Nanobody variants against a methyltransferase from [Eubacterium] brachy

The target is the methylated-DNA--[protein]-cysteine S-methyltransferase of [Eubacterium] brachy.

Target sequence: MLNRKEVVNFETAVIETPIGYMRIRGYRNEITEIAYLRDSWEKEKDYVESLGFQELCVHCNFRIFVAKDEEYSDHSTVIEAAFELCEYFHGERKEFSVEICIDENSEFRKSTYEELKNIPYGETRTYGEIAEKVGNKKSSQAVGQSMKRNKIAILLPCHRVIGGGGKLTGYEGGLDRKKFLLNLEKTERKL

Starting nanobody, numbered sequentially along the chain: QVQLVETGGGLVQAGGSLRLSCAASGNEFIIINQGWFRQAPGKQRELVAAIYSSGTTRYADSVKGRFTISRDNTKGSVYLQMNSLKPEDTAVYYCAAIARTPNGRYYMYWGRGTQVTVSS

This is the structural model for those sequences.
């Protein structure tokens, strides 16, 4: 389409997931944030509606909500990411087509996040392996801190980075959620 | 590209009925979800009714029991039957759809809207 005007406002969606509500934000056709809305895994619709969201649709048995005070472009990357994440949690999607924005001033964190993007669905890497690839084997602790600062859960797959011997450490959404995501990626189920 | 065109709006007295229609046209798309939103002057756009690919329907609390959404899968048309209309239902009504392209991308489309005015 040749006449589309650029959308310069942030767009926000909330999705229902098995591990709680997640908020998706985007700007200029890139995803800028995917985060857990709260620590609770409860899927109380009234909570999300109290925050100014309304149900848009259901996809793969998960509700998708949009902000009442926002307008969405015809080619909303945020809405597309919401659909793709519902498919991911339903076990039907392994790769995402939406673009993400890694807006990071630290060259170390930027390099670390770029390496995360290379970890395939269902695979893991250790903090040491990531540290080695970004040029410093001794930076495993700094890699771990970068994982805790990840603003784009799942699409930037820090849950796929684990400790030596398979230990689960360092996940912004909590270790129970990290375990869920890893199990989901190992146990593909059709619902 | 999908184009959505609403018809059936107009002026009606309180207690009356209107039936809105939304025709979808375009190439190489699969409609996943469709719905109706409305926006009154000075207010935010709000969901009125939605129908999902499963056939499941959802309604705003303010219209439950009065409005019915339906879909003709053969034509790809969506309808909103609006009964027992109230002045508070006065708004521009927009058809919306989520479509999936053959290459697996998702798009949200909006119609231009149709005015519904309910006089007391």
């Amino acid at each position: 389409m040749l006449n589309r005007k650029e959308v310069v406002n942030f767009e926000t969606a909330v999705i229902e997931t098995p591990i709680g509500y997640m908020r998706i934000r985007g700007y200029r056709n890139e995803i800028t944030e995917i985060a857990y809305l709260r620590d609770s895994w409860e899927k109380e619709k009234d909570y999300v509606e109290s925050l100014g969201f309304q149900e848009l649709c259901v996809h793969c048995n998960f509700r998708i909500f949009v902000a009442k005070d926002e307008e969405y472009s015809d080619h909303s990357t945020v809405i597309e990411a919401a659909f793709e994440l519902c498919e991911y949690f339903h076990g039907e999607r392994k790769e995402f087509s939406v673009e993400i924005c890694i807006d990071e001033n630290s060259e170390f964190r930027k390099s670390t996040y770029e390496e995360l993007k290379n970890i395939p669905y269902g695979e893991t890497r250790t903090y040491g392996e990531i540290a080695e690839k970004v040029g410093n084997k001794k930076s495993s602790q700094a890699v771990g801190q970068s994982m805790k600062r990840n603003k784009i859960a799942i699409l930037l797959p820090c849950h796929r980075v684990i400790g030596g011997g398979g230990k689960l450490t360092g996940y912004e959404g909590g270790l129970d959620r990290k375990k869920f995501l890893l199990n989901l990626e190992k146990t593909e189920r059709k619902l | 590209q999908v184009q959505l065109v609403e018809t059936g709006g107009g002026l009606v007295q309180a207690g009356g009925s209107l039936r809105l229609s939304c025709a979808a046209s375009g190439n190489e798309f699969i409609i996943i979800n469709q719905g109706w939103f409305r926006q009154a002057p000075g207010k935010q756009r709000e969901l009125v009714a939605a129908i999902y690919s499963s056939g499941t329907t959802r309604y705003a609390d303010s219209v439950k029991g009065r409005f019915t959404i339906s879909r003709d899968n053969t034509k790809g048309s969506v309808y909103l039957q609006m009964n027992s209309l109230k002045p508070e239902d006065t708004a521009v009504y927009y058809c919306a759809a989520i479509a999936r392209t053959p290459n697996g991308r998702y798009y949200m489309y909006w119609g231009r809207g149709t005015q519904v005015t309910v006089s007391s």

Plausible as they may be, the structures and binding effects described here are computed, not measured.

The first variant is I98V/R100G/Y109R, all in the nanobody's CDR3. I98 rests against target F83, R100 has no lasting contact, and Y109 only grazes target D74. Predicted binding is reduced, and the starting design remains the running best. The variant cannot be placed reliably on the target, and with three simultaneous mutations the loss cannot be assigned to any one.

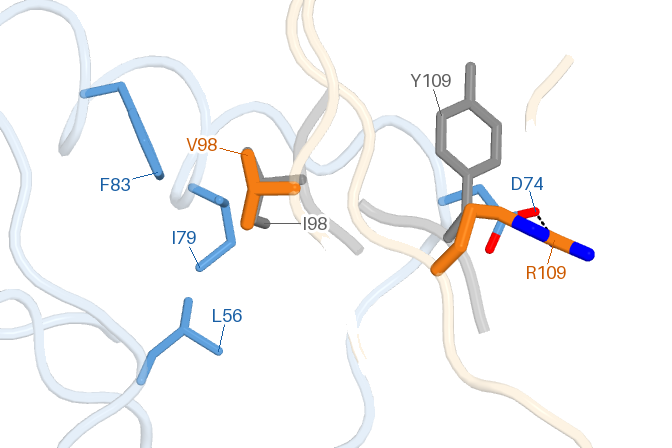
I98V and Y109R with target L56, D74, I79 and F83, with old side chains in gray, new ones in orange and target residues in blue. In every panel, a dashed line is a polar contact in that particular model; the text follows the consensus of the predictions, so the two can differ.

R105I changes a CDR3 arginine that lies against E80, on a target helix, and forms a salt bridge with it. Predicted affinity is far lower, so the arginine stays. No convincing complex emerges. Isoleucine is short, branched and uncharged, and probably leaves the carboxylate without a partner.

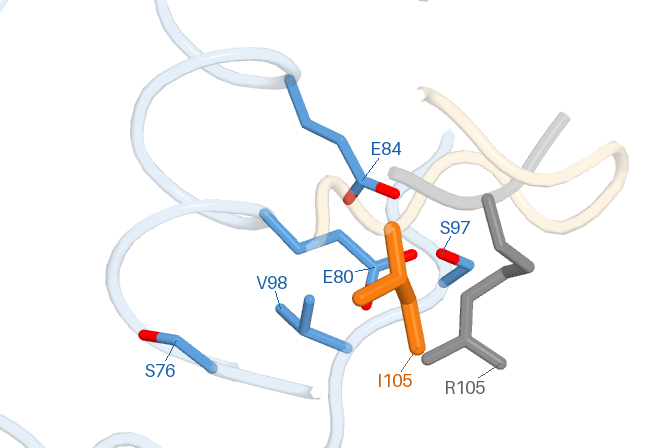
R105I laid onto the earlier design's pose, near target E80, E84 and S97.

In CDR2, Y52N replaces a tyrosine that hydrogen-bonds to E55 and covers C57 and V58, all on a target strand. Predicted binding is improved, and this becomes the running best. N52 itself makes no persistent contact. Elsewhere, nanobody R105 now lies against target S97, R45 reaches target E71, and W110 hydrogen-bonds to the backbone of target Y72, while N33 leaves target C57. Removing the bulky ring may let the nanobody settle more comfortably.

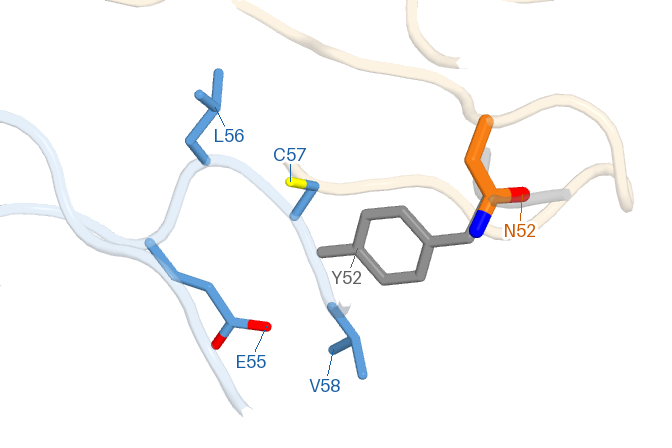
Y52N beside target E55, L56, C57 and V58.

R105E reverses the charge of the CDR3 arginine, which now has a hydrogen bond to target S97 as well as its salt bridge to target E80. The result is a large reduction in predicted binding, and the mutation is dropped. The binding mode becomes uncertain, as one might expect from putting one carboxylate beside another.

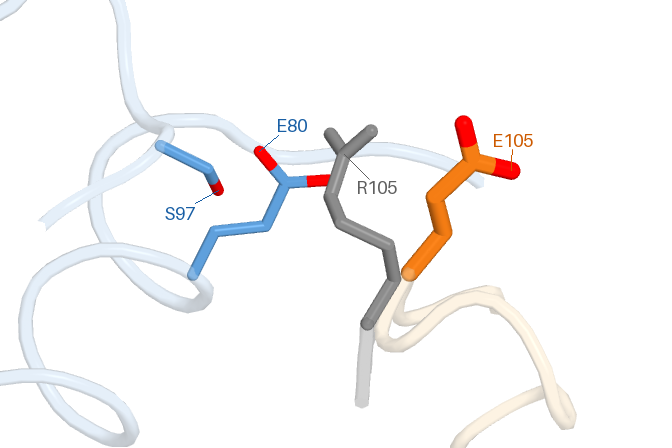
R105E with target E80 and S97.

R58I acts on a CDR2 arginine that lies along target E55 and is salt-bridged to it. Predicted affinity is higher, and I58 joins N52 in the running best. The isoleucine still touches E55. Nanobody N52 gains a hydrogen bond to the backbone of target V58 and N33 returns to target C57, although R45 loses target E71 and Y106 loses its hydrogen bond to target H59. This salt bridge appears dispensable, perhaps because a compact side chain fits the strand better and costs less to desolvate.

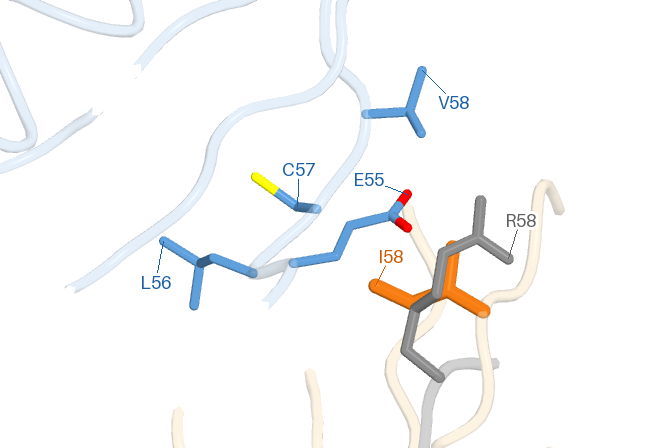
R58I against target E55, L56, C57 and V58.

N52D/Y106T/Y107F spans CDR2 and CDR3. N52 holds the backbone of target V58, and Y107 leans on target H75. Y106 lies across target E80, F83 and E87, hydrogen-bonding to E87 and, through its backbone, to E80. Predicted binding is essentially unchanged, and the running best is retained. D52 loses its grip, T106 keeps only F83, and F107 stays on H75. Meanwhile nanobody R100 forms a salt bridge with target E87, and M108 and Y109 engage target H75. These gains may offset the losses, but the individual effects cannot be separated.

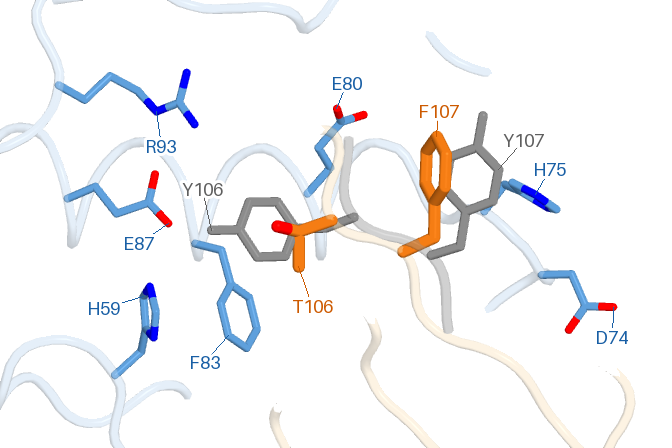
Y106T and Y107F with target H75, E80, F83 and E87.

T56F puts an aromatic ring at a CDR2 position that has no regular contact with the target. Predicted affinity is about the same, so the threonine is kept. The phenylalanine does reach target V58, but this extra nonpolar contact seems to add little.

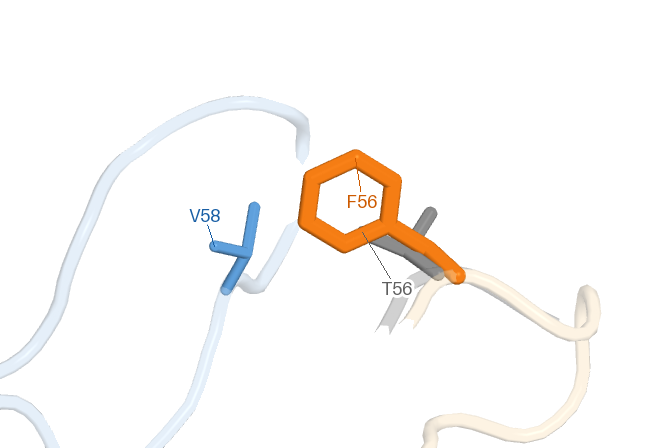
T56F beside target V58.

Y107H changes the CDR3 ring that leans on H75, in a target loop. This improves predicted binding and is carried forward. The histidine remains against H75. Nanobody I98 gains target I79 and W110 gains target D74, while framework F37 and Q44 lose target L56 and K68, and L47 trades its backbone hydrogen bond to target Q54 for a packing contact. A smaller, polar ring may suit this loop, though the contacts give no clear explanation.

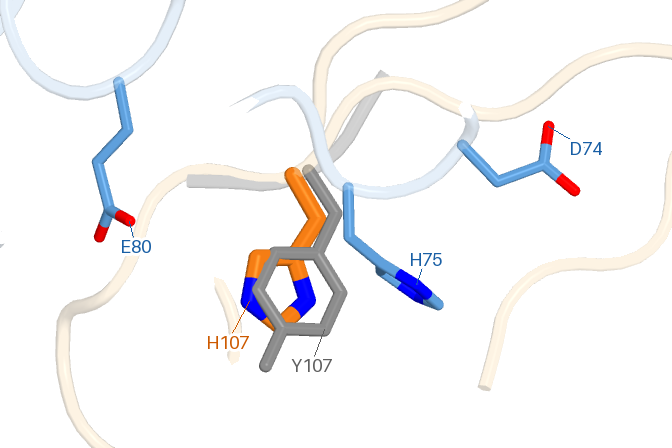
Y107H with target D74, H75 and E80.

R105Y puts a tyrosine in place of the arginine that engages target E80 and S97. Predicted binding is sharply reduced, and the running best stands. The model finds no dependable arrangement for the pair. Tyrosine is large and can donate a hydrogen bond, but that apparently does not replace a flexible, positively charged side chain.

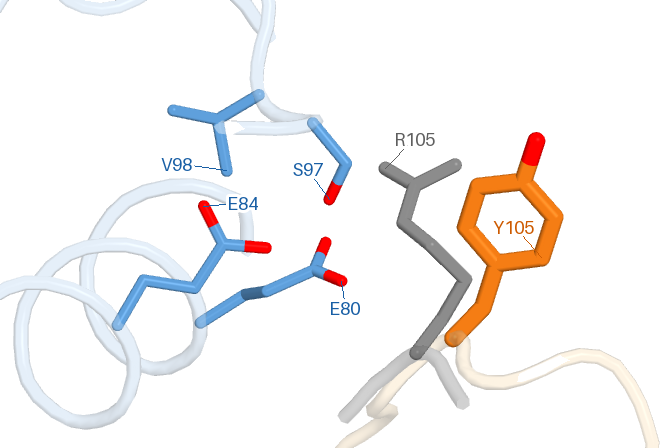
R105Y laid onto the earlier design's pose, near target E80, E84 and S97.

A50T/I58F/R105Y combines two CDR2 mutations with that tyrosine. A50 just brushes target L56, I58 sits against target E55 and L56, and R105 holds target E80 and S97. Predicted affinity falls a long way, and none of the three is kept. The complex is again poorly defined. Since R105Y does this alone, the variant says little about T50 or F58.

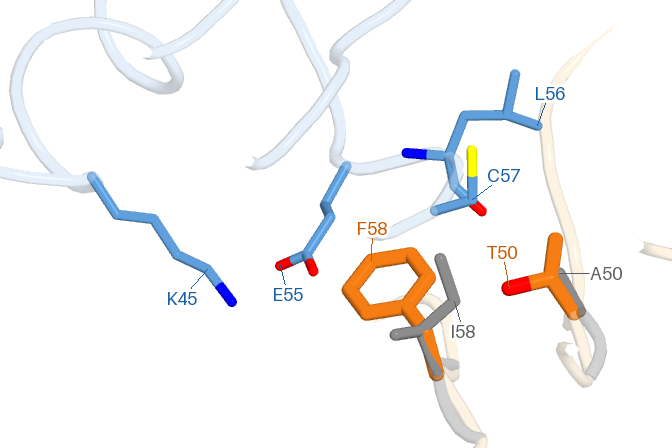
I58F and A50T laid onto the earlier design's pose, near target E55, L56 and C57.

In A50Y/I98R/M108I, A50 in CDR2 is the residue brushing target L56. In CDR3, I98 nestles against target I79 and F83, and M108 lightly touches the target stretch from Y72 to H75, as well as I79. Predicted binding is greatly reduced, leaving the running best as it was. There is no trustworthy pose to inspect. A charge against the nonpolar helix face or crowding at position 50 could be responsible, but neither is tested alone.

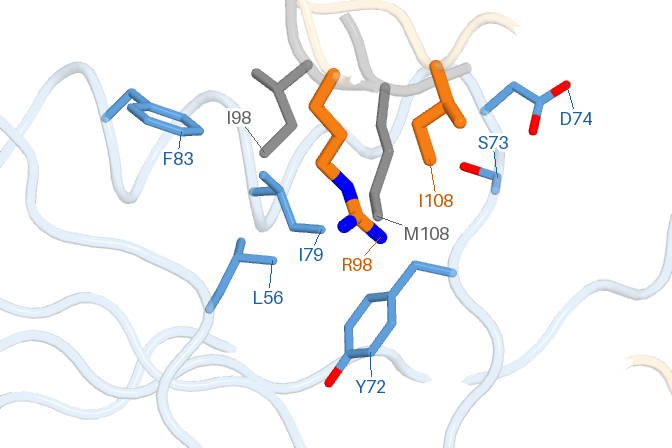
I98R and M108I with target L56, Y72, D74, I79 and F83.

R105Q offers a neutral amide in place of the arginine paired with target E80 and S97. Predicted affinity is lower, and the arginine is retained. Glutamine still lies against E80, but the salt bridge and the S97 contacts are gone, and nanobody I98 slips off target I79. The loss is milder than with isoleucine, glutamate or tyrosine, suggesting that a flexible, neutral polar chain preserves part of the fit while the positive charge adds more.

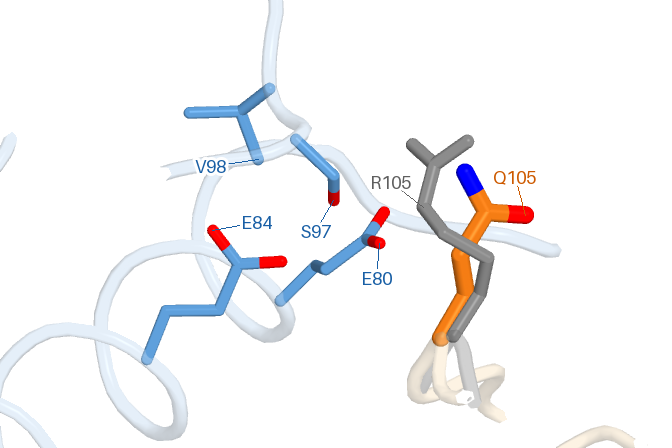
Q105 replacing R105 near target E80, E84 and S97.

Y109Q alters a CDR3 tyrosine with no consistent target contact in the running best. Predicted binding is reduced, so the tyrosine stays. Q109 only skims target D74. Nanobody I58 and I98 lose target L56 and I79, respectively, while F37 regains target L56. The tyrosine may support the shape of CDR3, but its own contacts do not explain the result.

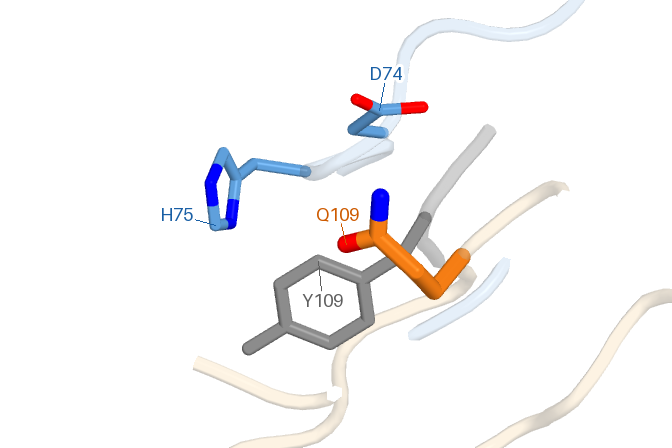
Y109Q near target D74 and H75.

Y106S removes the CDR3 ring that spans target E80, F83 and E87. Predicted affinity is much lower, and the variant is set aside. Serine hardly reaches E80 or F83, and the hydrogen bonds at this position disappear, which probably leaves the helix poorly covered. The earlier threonine was tolerated, but it kept contact with F83 and came with other mutations and a new salt bridge.

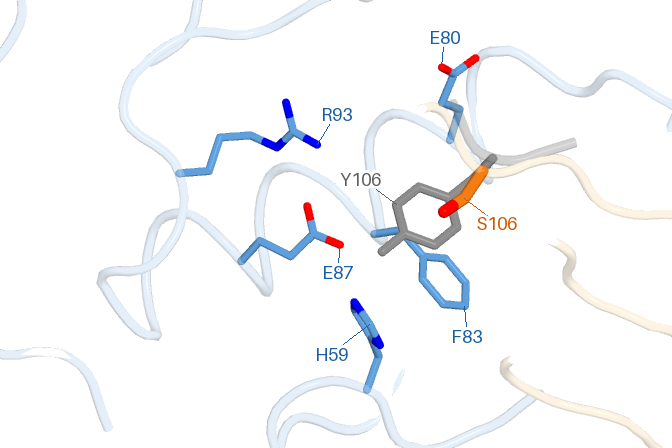
Y106S with target E80, F83 and E87.

N33S/I98V/M108L involves CDR1 and CDR3. N33 is only loosely in touch with target L56 and C57, I98 contacts target I79 and F83, and M108 skims the target's Y72 to H75 stretch and I79. Predicted binding is improved, and all three enter the running best. S33 settles against C57, and the new valine keeps F83. L108 fits against Y72 and I79 and makes a backbone-to-backbone hydrogen bond with target D74. Framework F37 and R45 recover contacts with the target strand, though W110 loses its hydrogen bond to target Y72. Closer packing is a plausible reason, with no single mutation taking the credit. I98V, also present in the first variant, is evidently acceptable in this setting.

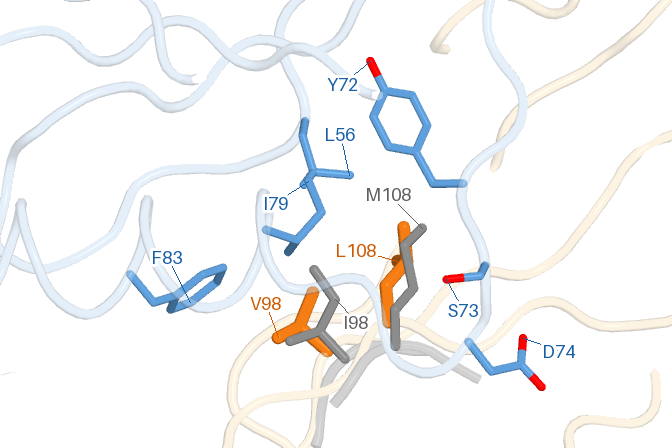
M108L and I98V with target L56, Y72, D74, I79 and F83.

S33N/R105G/Y109W changes the CDR1 serine on target C57, the CDR3 arginine on target E80 and S97, and Y109, which now rests on target D74. A steep drop in predicted affinity follows, and the running best is unchanged. The nanobody has no well-defined placement. Losing the arginine is the likeliest cause, given every other substitution there, though the other two mutations may contribute.

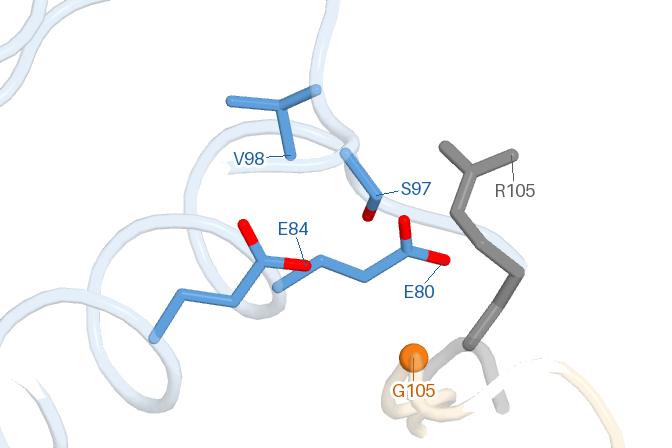
R105G near target E80, E84 and S97.

E28G/I30R/T57I changes two CDR1 residues and one in CDR2, none in sustained contact with the target. Predicted affinity is higher, and the variant becomes the running best. The new residues make no lasting contact either, and nanobody Y109 loses target D74. The contacts do not account for the gain; loop conformation or the more positive net charge might.

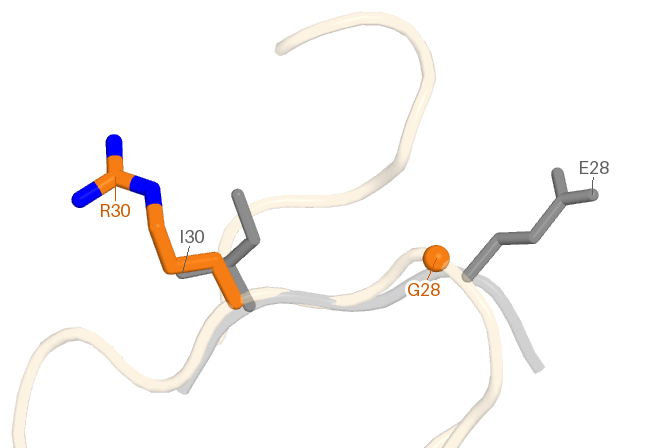
E28G and I30R, with no target residue close enough to be drawn.

That variant is the best overall, carrying E28G/I30R/N33S/Y52N/T57I/R58I/I98V/Y107H/M108L. Its predicted binding is greatly improved over the start, and its interface is modelled with confidence.

Final nanobody: QVQLVETGGGLVQAGGSLRLSCAASGNGFRIISQGWFRQAPGKQRELVAAINSSGTIIYADSVKGRFTISRDNTKGSVYLQMNSLKPEDTAVYYCAAVARTPNGRYHLYWGRGTQVTVSS

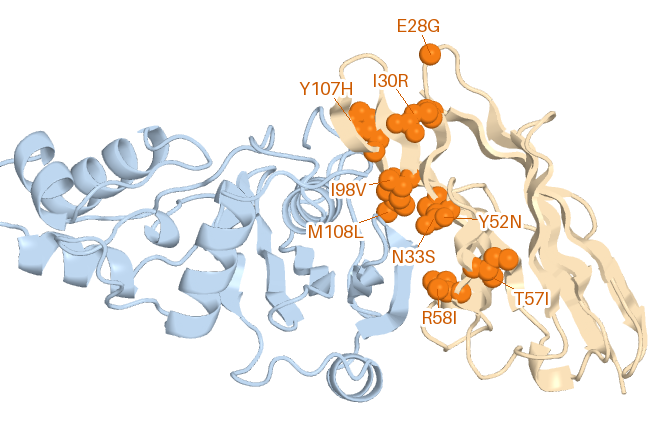
The final complex, with the target pale blue, the nanobody pale orange and side chains that differ from the start as orange spheres.

Above all, the predictions favor a CDR3 that grips the target helix bearing E80, F83 and E87. Nanobody position 105 wants arginine, to pair with target E80 and hydrogen-bond to target S97. Position 106 favors tyrosine, which covers the helix and hydrogen-bonds to target E87. Aliphatic side chains at nanobody positions 32 and 98 meet target F83. Histidine is preferred to tyrosine at 107, where it ends up hydrogen-bonded to target H75, and leucine at 108 is supported only as part of a combination.

Along the target strand from Q54 to V58, the predictions favor compact side chains: asparagine at nanobody position 52, isoleucine at 58 and, less certainly, serine at 33. Framework F37, R45 and L47 complete this side through packing and backbone hydrogen bonds, and a salt bridge to target E55 is unnecessary. The changes to avoid are neutral or acidic replacements of R105, serine at 106 and glutamine at 109. Extra aromatic bulk at 56 brings no predicted benefit.